User: The target is DUF551 domain-containing protein, possibly just one domain of it.

Target sequence: MSEKRMVYAEDVIQRIRDLAPEILGGWYNPDMENELEQLVCVVENTPTAAARDAQRWRYTAEEPPKEEDGDCCGRVLIAHAGAHCAVATSLQYAKKNPEAVRVWMPLPKLPWEAEK

Starting minibinder: SRFGEEFTKIIAKLIKDLIEDIEEVMEKDPGEALYKAKIFANDYKRGLLFQLKRKGLSDEDLKYISEKFNEVIESAKSAKELRDKLIEVLKEFQ

The two are predicted to dock like this:
């Protein structure tokens, strides 16, 4: 059984900084400070899992919306094939029209909905 | 009929799907059924009009469809009435 393991980005960065001289050993030198900083920036600029999941478009034909993906009125954000803008609509409309609704994603939660 | 086979089929499918969604909310959430049913009807209307416009339906015919939906949505005083009126609209496209 494989489960996602959550870590704090700051802890990963600190371990990278603490262990780099030991891991690199005789290969460590001042020129590697730039490479180390680039690795740190990769961690710092990686989107959180929650931000990635909440803000990614899903292809309707491959990953249809489910009831839990809708807001309090059962809506999601969609884009029709060829559209230049998104619109909120019923998730059932999206689910039942995968030829027309190319992509969808959950609507952002309202500030007062985040307390649940 | 007023529309060709392709347009008629698209319209009928969306109205059928809308009726099913209204029936589901009537069963699962009867206290808010009318409110949610009108939201669904407007959502389906917008999606239908977008799909028909992309397939080349004239602005005159798009307006006709929009007004039929608006009349049904505005006049219905219950989810059952909205569904029943949509069933009558569906007959025009079968």
């Amino acid at each position: 059984m494989s489960e996602k393991r959550m870590v704090y980005a700051e802890d990963v960065i600190q371990r990278i900084r603490d262990l780099a001289p030991e891991i690199l050993g005789g290969w460590y030198n001042p020129d590697m400070e730039n490479e180390l900083e680039q690795l740190v920036c990769v961690v710092e600029n990686t989107p959180t899992a929650a931000a990635r999941d909440a803000q990614r478009w899903r292809y309707t034909a491959e990953e249809p919306p489910k009831e839990e993906d809708g807001d309090c009125c059962g809506r999601v954000l969609i884009a029709h094939a060829g559209a230049h803008c998104a619109v909120a609509t019923s998730l059932q409309y999206a689910k039942k029209n995968p030829e027309a609704v190319r992509v969808w994603m959950p609507l952002p939660k309202l500030p007062w909905e985040a307390e649940k | 009929s007023r529309f060709g086979e392709e347009f008629t089929k698209i319209i009928a499918k969306l109205i059928k799907d809308l009726i099913e969604d209204i029936e589901e909310v009537m069963e699962k959430d009867p206290g808010e059924a009318l409110y949610k049913a009108k939201i669904f009807a407007n959502d389906y209307k917008r999606g239908l009009l977008f799909q028909l416009k992309r397939k080349g339906l004239s602005d005159e015919d798009l307006k006709y469809i929009s007004e039929k939906f608006n009349e049904v949505i505005e006049s219905a005083k219950s989810a059952k009435e909205l569904r029943d009126k949509l069933i009558e609209v569906l007959k025009e496209f079968q």

All structures and binding effects here are computed predictions, not measurements.

Say whether D43Y with Y44H hurts or helps the binder's predicted binding.

Model: It hurts. The binder's Asp43 forms a salt bridge with target Arg75 and hydrogen-bonds to the backbone of target Ser90, while its Tyr44 rests on target Tyr93. The candidate has no reliable pose, perhaps partly because tyrosine cannot supply aspartate's charge.

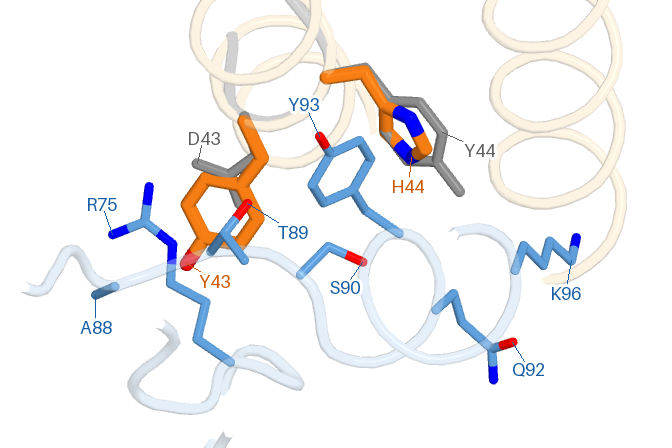
D43Y and Y44H overlaid on the earlier pose near target Arg75, Ser90 and Tyr93, with old side chains gray, new ones orange and target residues blue. In every panel, a dashed line is a polar contact in that particular model; only those that persist from model to model count as bonds in the text.

User: Would a candidate with L14N, Y35F, F40W and Y44W be expected to bind less well than the starting design?

Model: No, it is predicted to bind far better and becomes the baseline. Asn14 trades leucine's packing on target Tyr93 for a hydrogen bond to target Asn97. Trp40 adds one to the target's Cys73 backbone, and Trp44 spreads across target Gln92, Tyr93 and Lys96. Position 35 still only grazes the target. The gains may jointly outweigh binder Glu20's lost salt bridge to target Lys96.

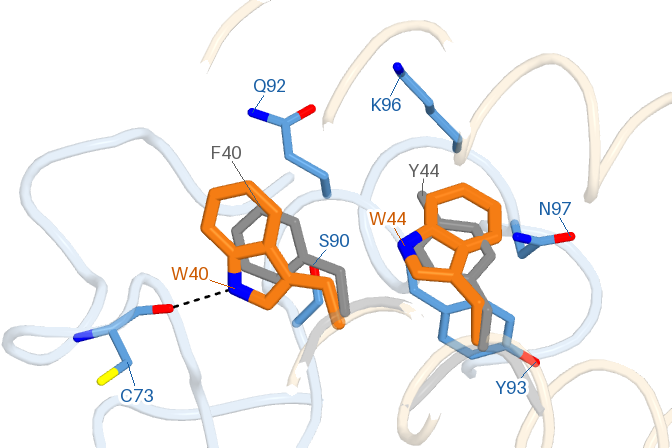
Y44W and F40W beside target Cys73, Ser90, Gln92, Tyr93 and Lys96.

User: Statement: W44Y with R46E would impair recognition of the target. True?

Model: Not true; predicted recognition improves, making this the baseline. Tyr44 covers less than tryptophan, packing only on target Tyr93. But the binder's Arg46 sat near the likewise positive target Arg75, so Glu46 plausibly relieves repulsion, even without a lasting contact.

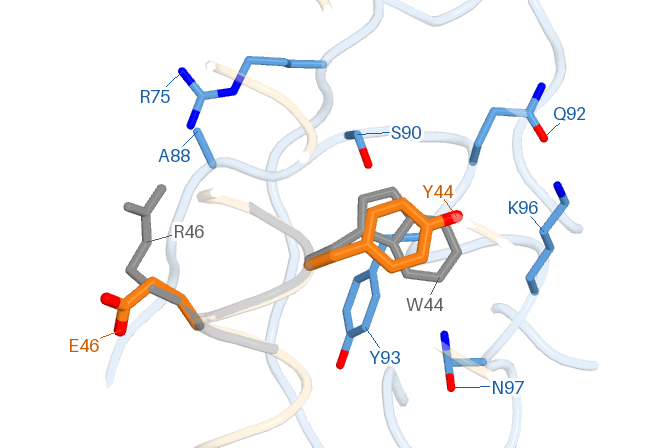
W44Y and R46E with target Arg75 and Tyr93.

User: Suppose T8S, N14I, G47A and L82F were introduced. What would happen to binding?

Model: It would probably weaken greatly, and no convincing pose emerges. Ile14 cannot make asparagine's hydrogen bond. The binder's Gly47 backbone bonds to target Tyr93, an approach that even a methyl group might crowd. Binder positions 8 and 82 had no stable target contact.

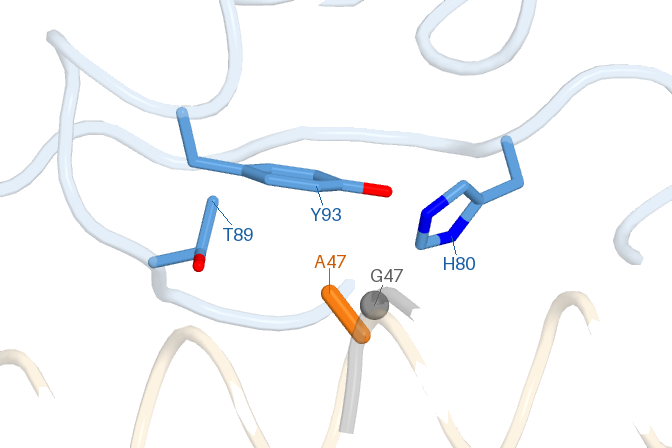
G47A near target His80, Thr89 and Tyr93.

User: Do F35L, I39Q, D43E and F50Y together hurt or help?

Model: They hurt predicted binding badly, leaving the pose uncertain. In the baseline, binder Ile39 and Asp43 both engage target Arg75, and binder Phe50 lies against target His80 and Ala83. Disturbing both patches at once may be too much.

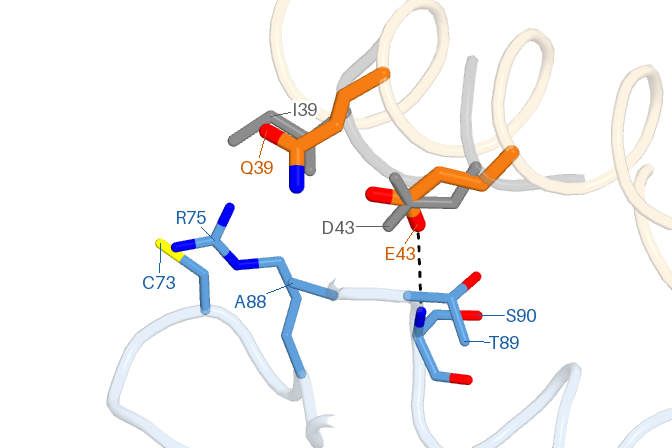
D43E and I39Q near target Arg75, Thr89 and Ser90.

User: Would the N14L, D21E, Y44R and R54A candidate bind less well than the baseline?

Model: Yes, far less well by prediction, with no dependable pose. Leu14 and Ala54 lack the groups that hydrogen-bond to target Asn97 and the target's Ala81 backbone. Arg44 replaces an aromatic ring with a positive charge near target Lys96, possibly a poor match.

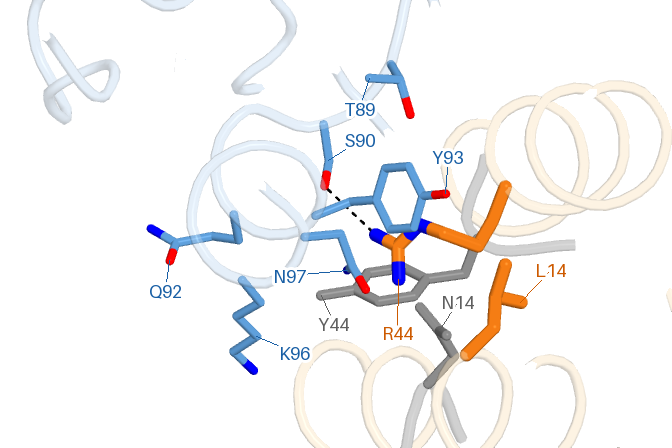
Y44R and N14L near target Tyr93, Lys96 and Asn97.

User: Statement: D21S, I39V, D43N and R54M would impair recognition. True?

Model: True, in the model. Asn43 keeps the hydrogen bond to target Ser90 but loses the salt bridge to target Arg75, which the smaller Val39 hardly reaches. Ser21 gives up a salt bridge to target Lys96, and Met54 loses the bond to target Ala81.

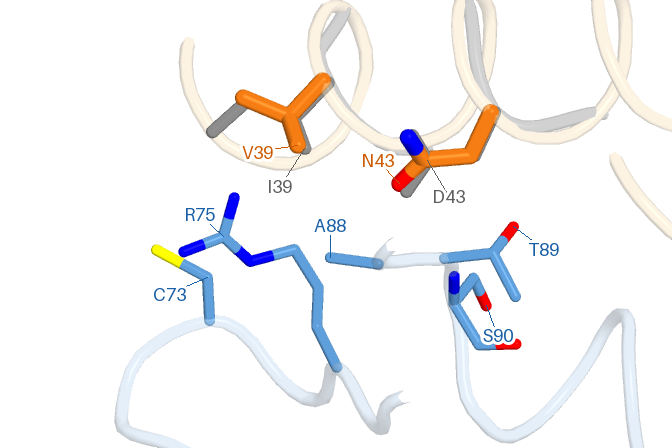
D43N and I39V with target Arg75, Thr89 and Ser90.

User: Suppose the binder carried K13N, W40G, G47A and R54E. What then?

Model: Binding would likely drop sharply; the complex cannot be placed reliably. Gly40 removes the ring lying on target Ser90, and Ala47 may crowd target Tyr93. Binder Lys13 and Arg54, which reach the target backbone at Lys96 and Ala81, both become shorter.

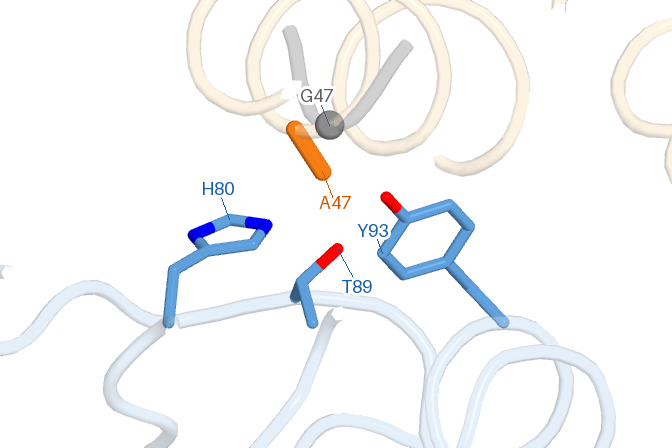
G47A beside target His80, Thr89 and Tyr93.

User: Say whether D17G, F35M, D43E and F50Y hurt or help.

Model: They hurt predicted binding greatly. Tyr50 gains hydrogen bonds to the target backbone at Ala81 and Ala83, but Glu43 forms no salt bridge with target Arg75, and binder Ile39 loses its packing there. Gly17 swaps packing on target Lys96 for a backbone hydrogen bond. Keeping the charge at 43 seems insufficient without aspartate's geometry.

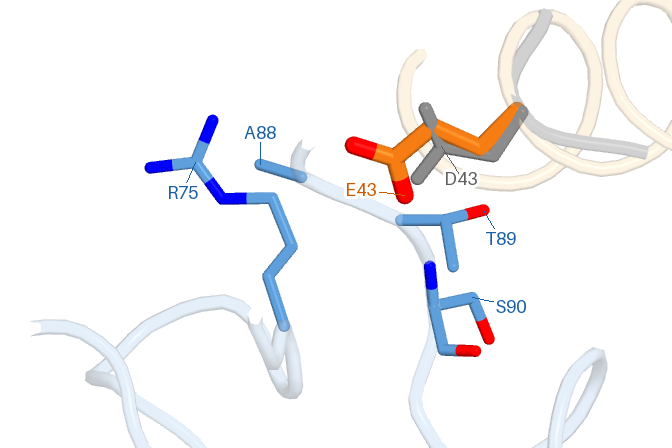
D43E with target Arg75, Thr89 and Ser90.

User: Would D17Q, E20Q, G47L and L48K bind less well than the baseline?

Model: Yes, much less well in the prediction, and without a trustworthy pose. Leu47 adds bulk where glycine's backbone meets target Tyr93, and Lys48 puts a charge nearby. Gln17 and Gln20 remove negative charges near target Lys96.

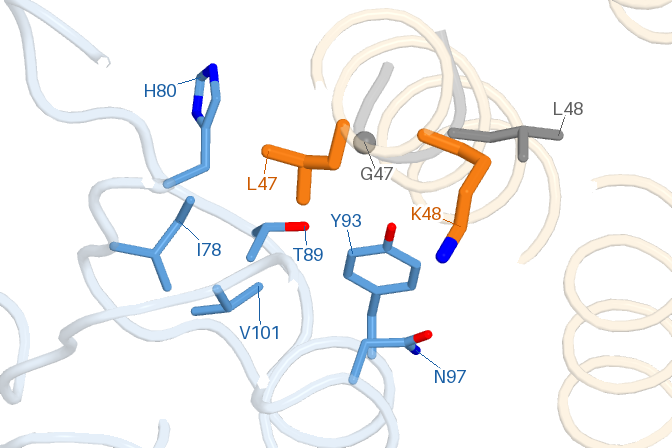
G47L and L48K near target His80, Thr89 and Tyr93.

User: Statement: Y44W with Y64E would impair recognition. True?

Model: Not true; predicted recognition stays about level, and the baseline stands. Trp44 extends the packing from target Tyr93 to target Gln92 and Lys96, while binder position 64 has no steady contact either way. Broader coverage brings no evident advantage here.

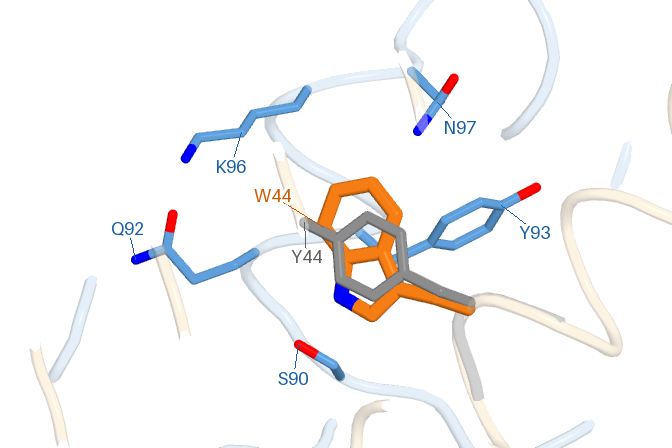
Y44W beside target Gln92, Tyr93 and Lys96.

User: What would happen if N14F, E20Y, Y44H and R54K were introduced?

Model: Binding would probably weaken severely, with no clear pose. Phe14 cannot keep the hydrogen bond to target Asn97, and His44 offers target Tyr93 a smaller, more polar ring. The individual effects cannot be separated.

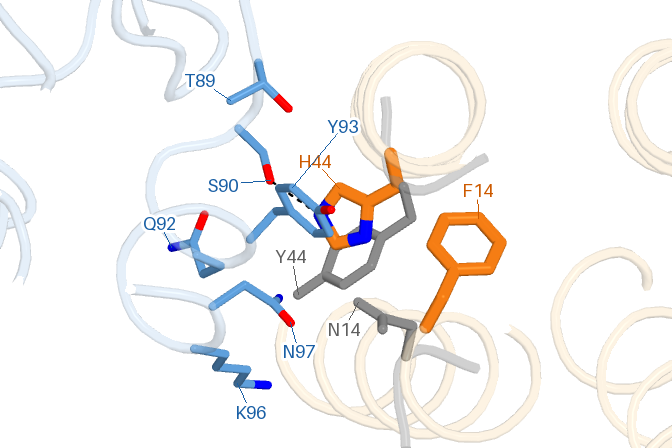
Y44H and N14F near target Tyr93, Lys96 and Asn97.

User: Does Y44S with R54K hurt or help?

Model: It is predicted to hurt a great deal. Lys54 preserves the bond to target Ala81, but Ser44 scarcely reaches target Tyr93. Binder Asn14 also loses its bond to target Asn97, and binder Glu24 sits near the like-charged target Glu67. The missing ring is the likelier cause.

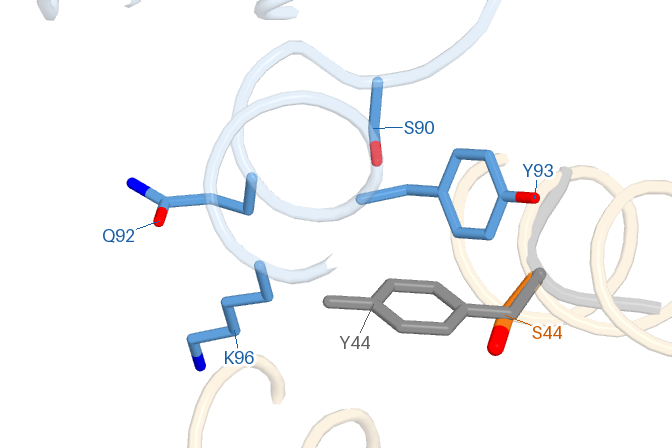
Y44S with target Gln92, Tyr93 and Lys96.

User: Would a candidate with E20Q, D21E, Y44W and A76S bind less well than the baseline?

Model: No, it is expected to bind better and becomes the baseline. Glu21 stays against target Gln92 and exchanges the salt bridge to target Lys96 for a hydrogen bond to target Ser90. Trp44 again spans target Gln92, Tyr93 and Lys96, while Gln20 and Ser76 make little or no contact. Since Y44W brought no gain alongside Y64E, the combination may matter.

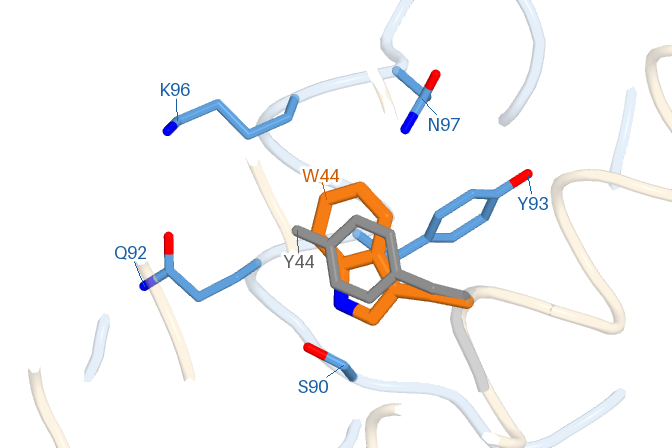
Y44W with target Ser90, Gln92, Tyr93 and Lys96.

User: Statement: K13R, Q20M, D43V and F50G would impair recognition. True?

Model: True; predicted recognition suffers heavily, and the pose is unresolved. Val43 cannot pair with the charge of target Arg75, and Gly50 leaves no side chain to cover target His80 and Ala83.

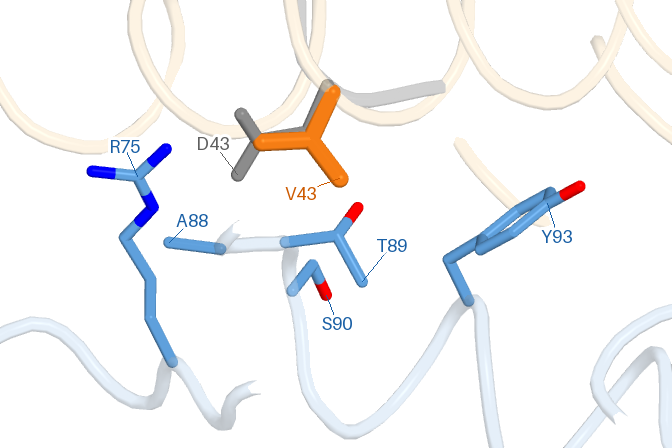
D43V overlaid on the earlier pose near target Arg75, Thr89 and Ser90.

User: Suppose the substitutions were K13R, D17L, E21Q and F50L. How would binding respond?

Model: It would likely fall steeply, with no credible pose. Binder Lys13 and Asp17 both meet target Lys96, and Leu17 and Gln21 strip negative charge from that helix. Leu50 may also fit target His80 less well than a flat ring.

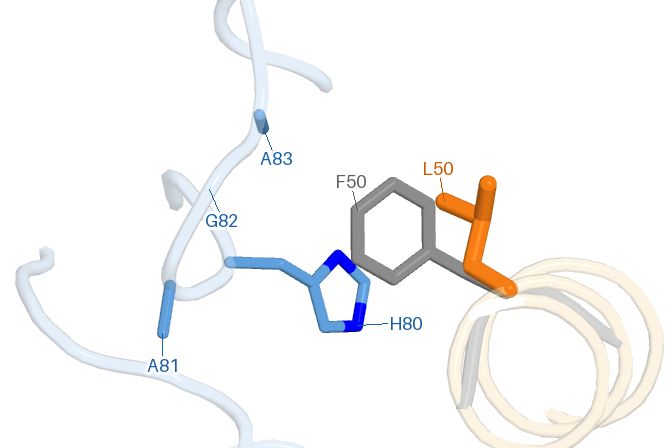
F50L overlaid on the earlier pose near target His80 and Ala83.

User: Say whether K36R, W40Y, W44Y and F50V hurt or help.

Model: They hurt predicted binding. Tyr40 keeps tryptophan's contacts, Arg36 packs on target Cys73, and new hydrogen bonds reach target Tyr93, Lys96 and Asn97. However, Tyr44 no longer covers target Gln92 or Lys96, and Val50 loses target Ala83. Reduced packing may be responsible, though the contacts do not settle it.

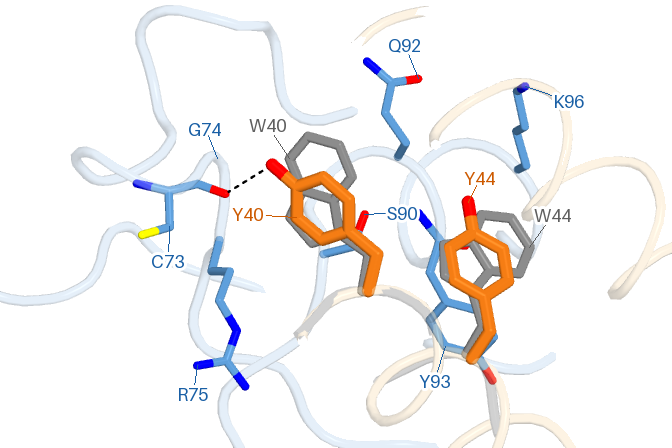
W44Y and W40Y with target Cys73, Ser90, Gln92, Tyr93 and Lys96.

User: Would I39R, D43L, Q51S and R54Y bind less well than the baseline?

Model: Yes, far less well as modelled, with the pose in doubt. Arg39 brings positive charge toward target Arg75 just as Leu43 removes its acidic partner. Ser51 is probably too short to keep glutamine's hydrogen bonds to target Tyr93 and Asn97.

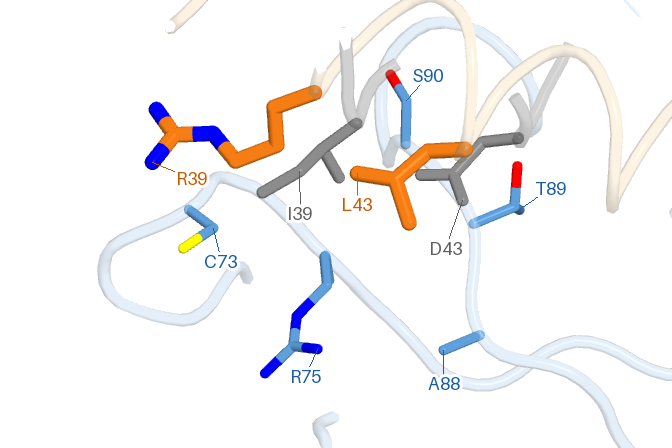
D43L and I39R near target Arg75, Thr89 and Ser90.

User: Which design comes out best, and what does this target want?

Model: The best carries L14N, E20Q, D21E, Y35F, F40W, Y44W, R46E and A76S. It has a confident modelled interface and is predicted to bind far better than the start.

Final sequence: SRFGEEFTKIIAKNIKDLIQEIEEVMEKDPGEALFKAKIWANDWKEGLLFQLKRKGLSDEDLKYISEKFNEVIESSKSAKELRDKLIEVLKEFQ

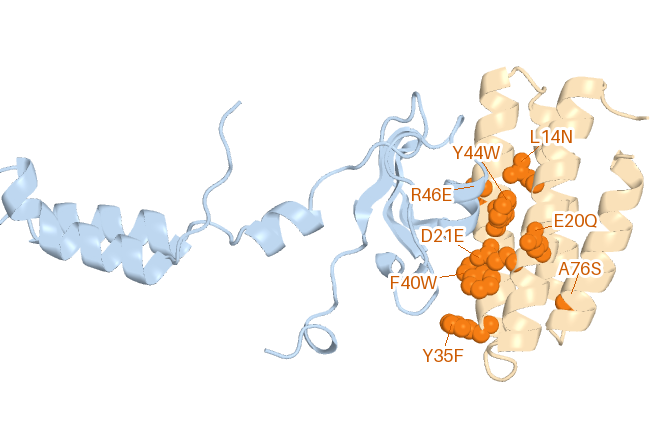
The final complex, with the target pale blue, the binder pale orange and side chains that differ from the start as orange spheres.

Most substitutions came in groups, so preferences at single positions are inferences. On the binder's second helix, the predictions favor Asp43 and Ile39 against target Arg75, Trp40 by target Cys73 and Ser90, and tryptophan or tyrosine at 44 on target Tyr93. They favor a compact Gly47, Phe50 against target His80 and Ala83, Gln51 bonding to target Tyr93 and Asn97, and Arg54 reaching the target's Ala81 backbone.

On the binder's first helix, they favor Lys13 and Asp17 at target Lys96, Asn14 bonding to target Asn97, and Glu21 reaching target Ser90 and Gln92.

The predictions argue against replacing binder Asp43, even with glutamate, adding bulk at 47, shrinking the rings at 44 or 50 to small side chains, and placing positive charge at 39 or 46 near target Arg75.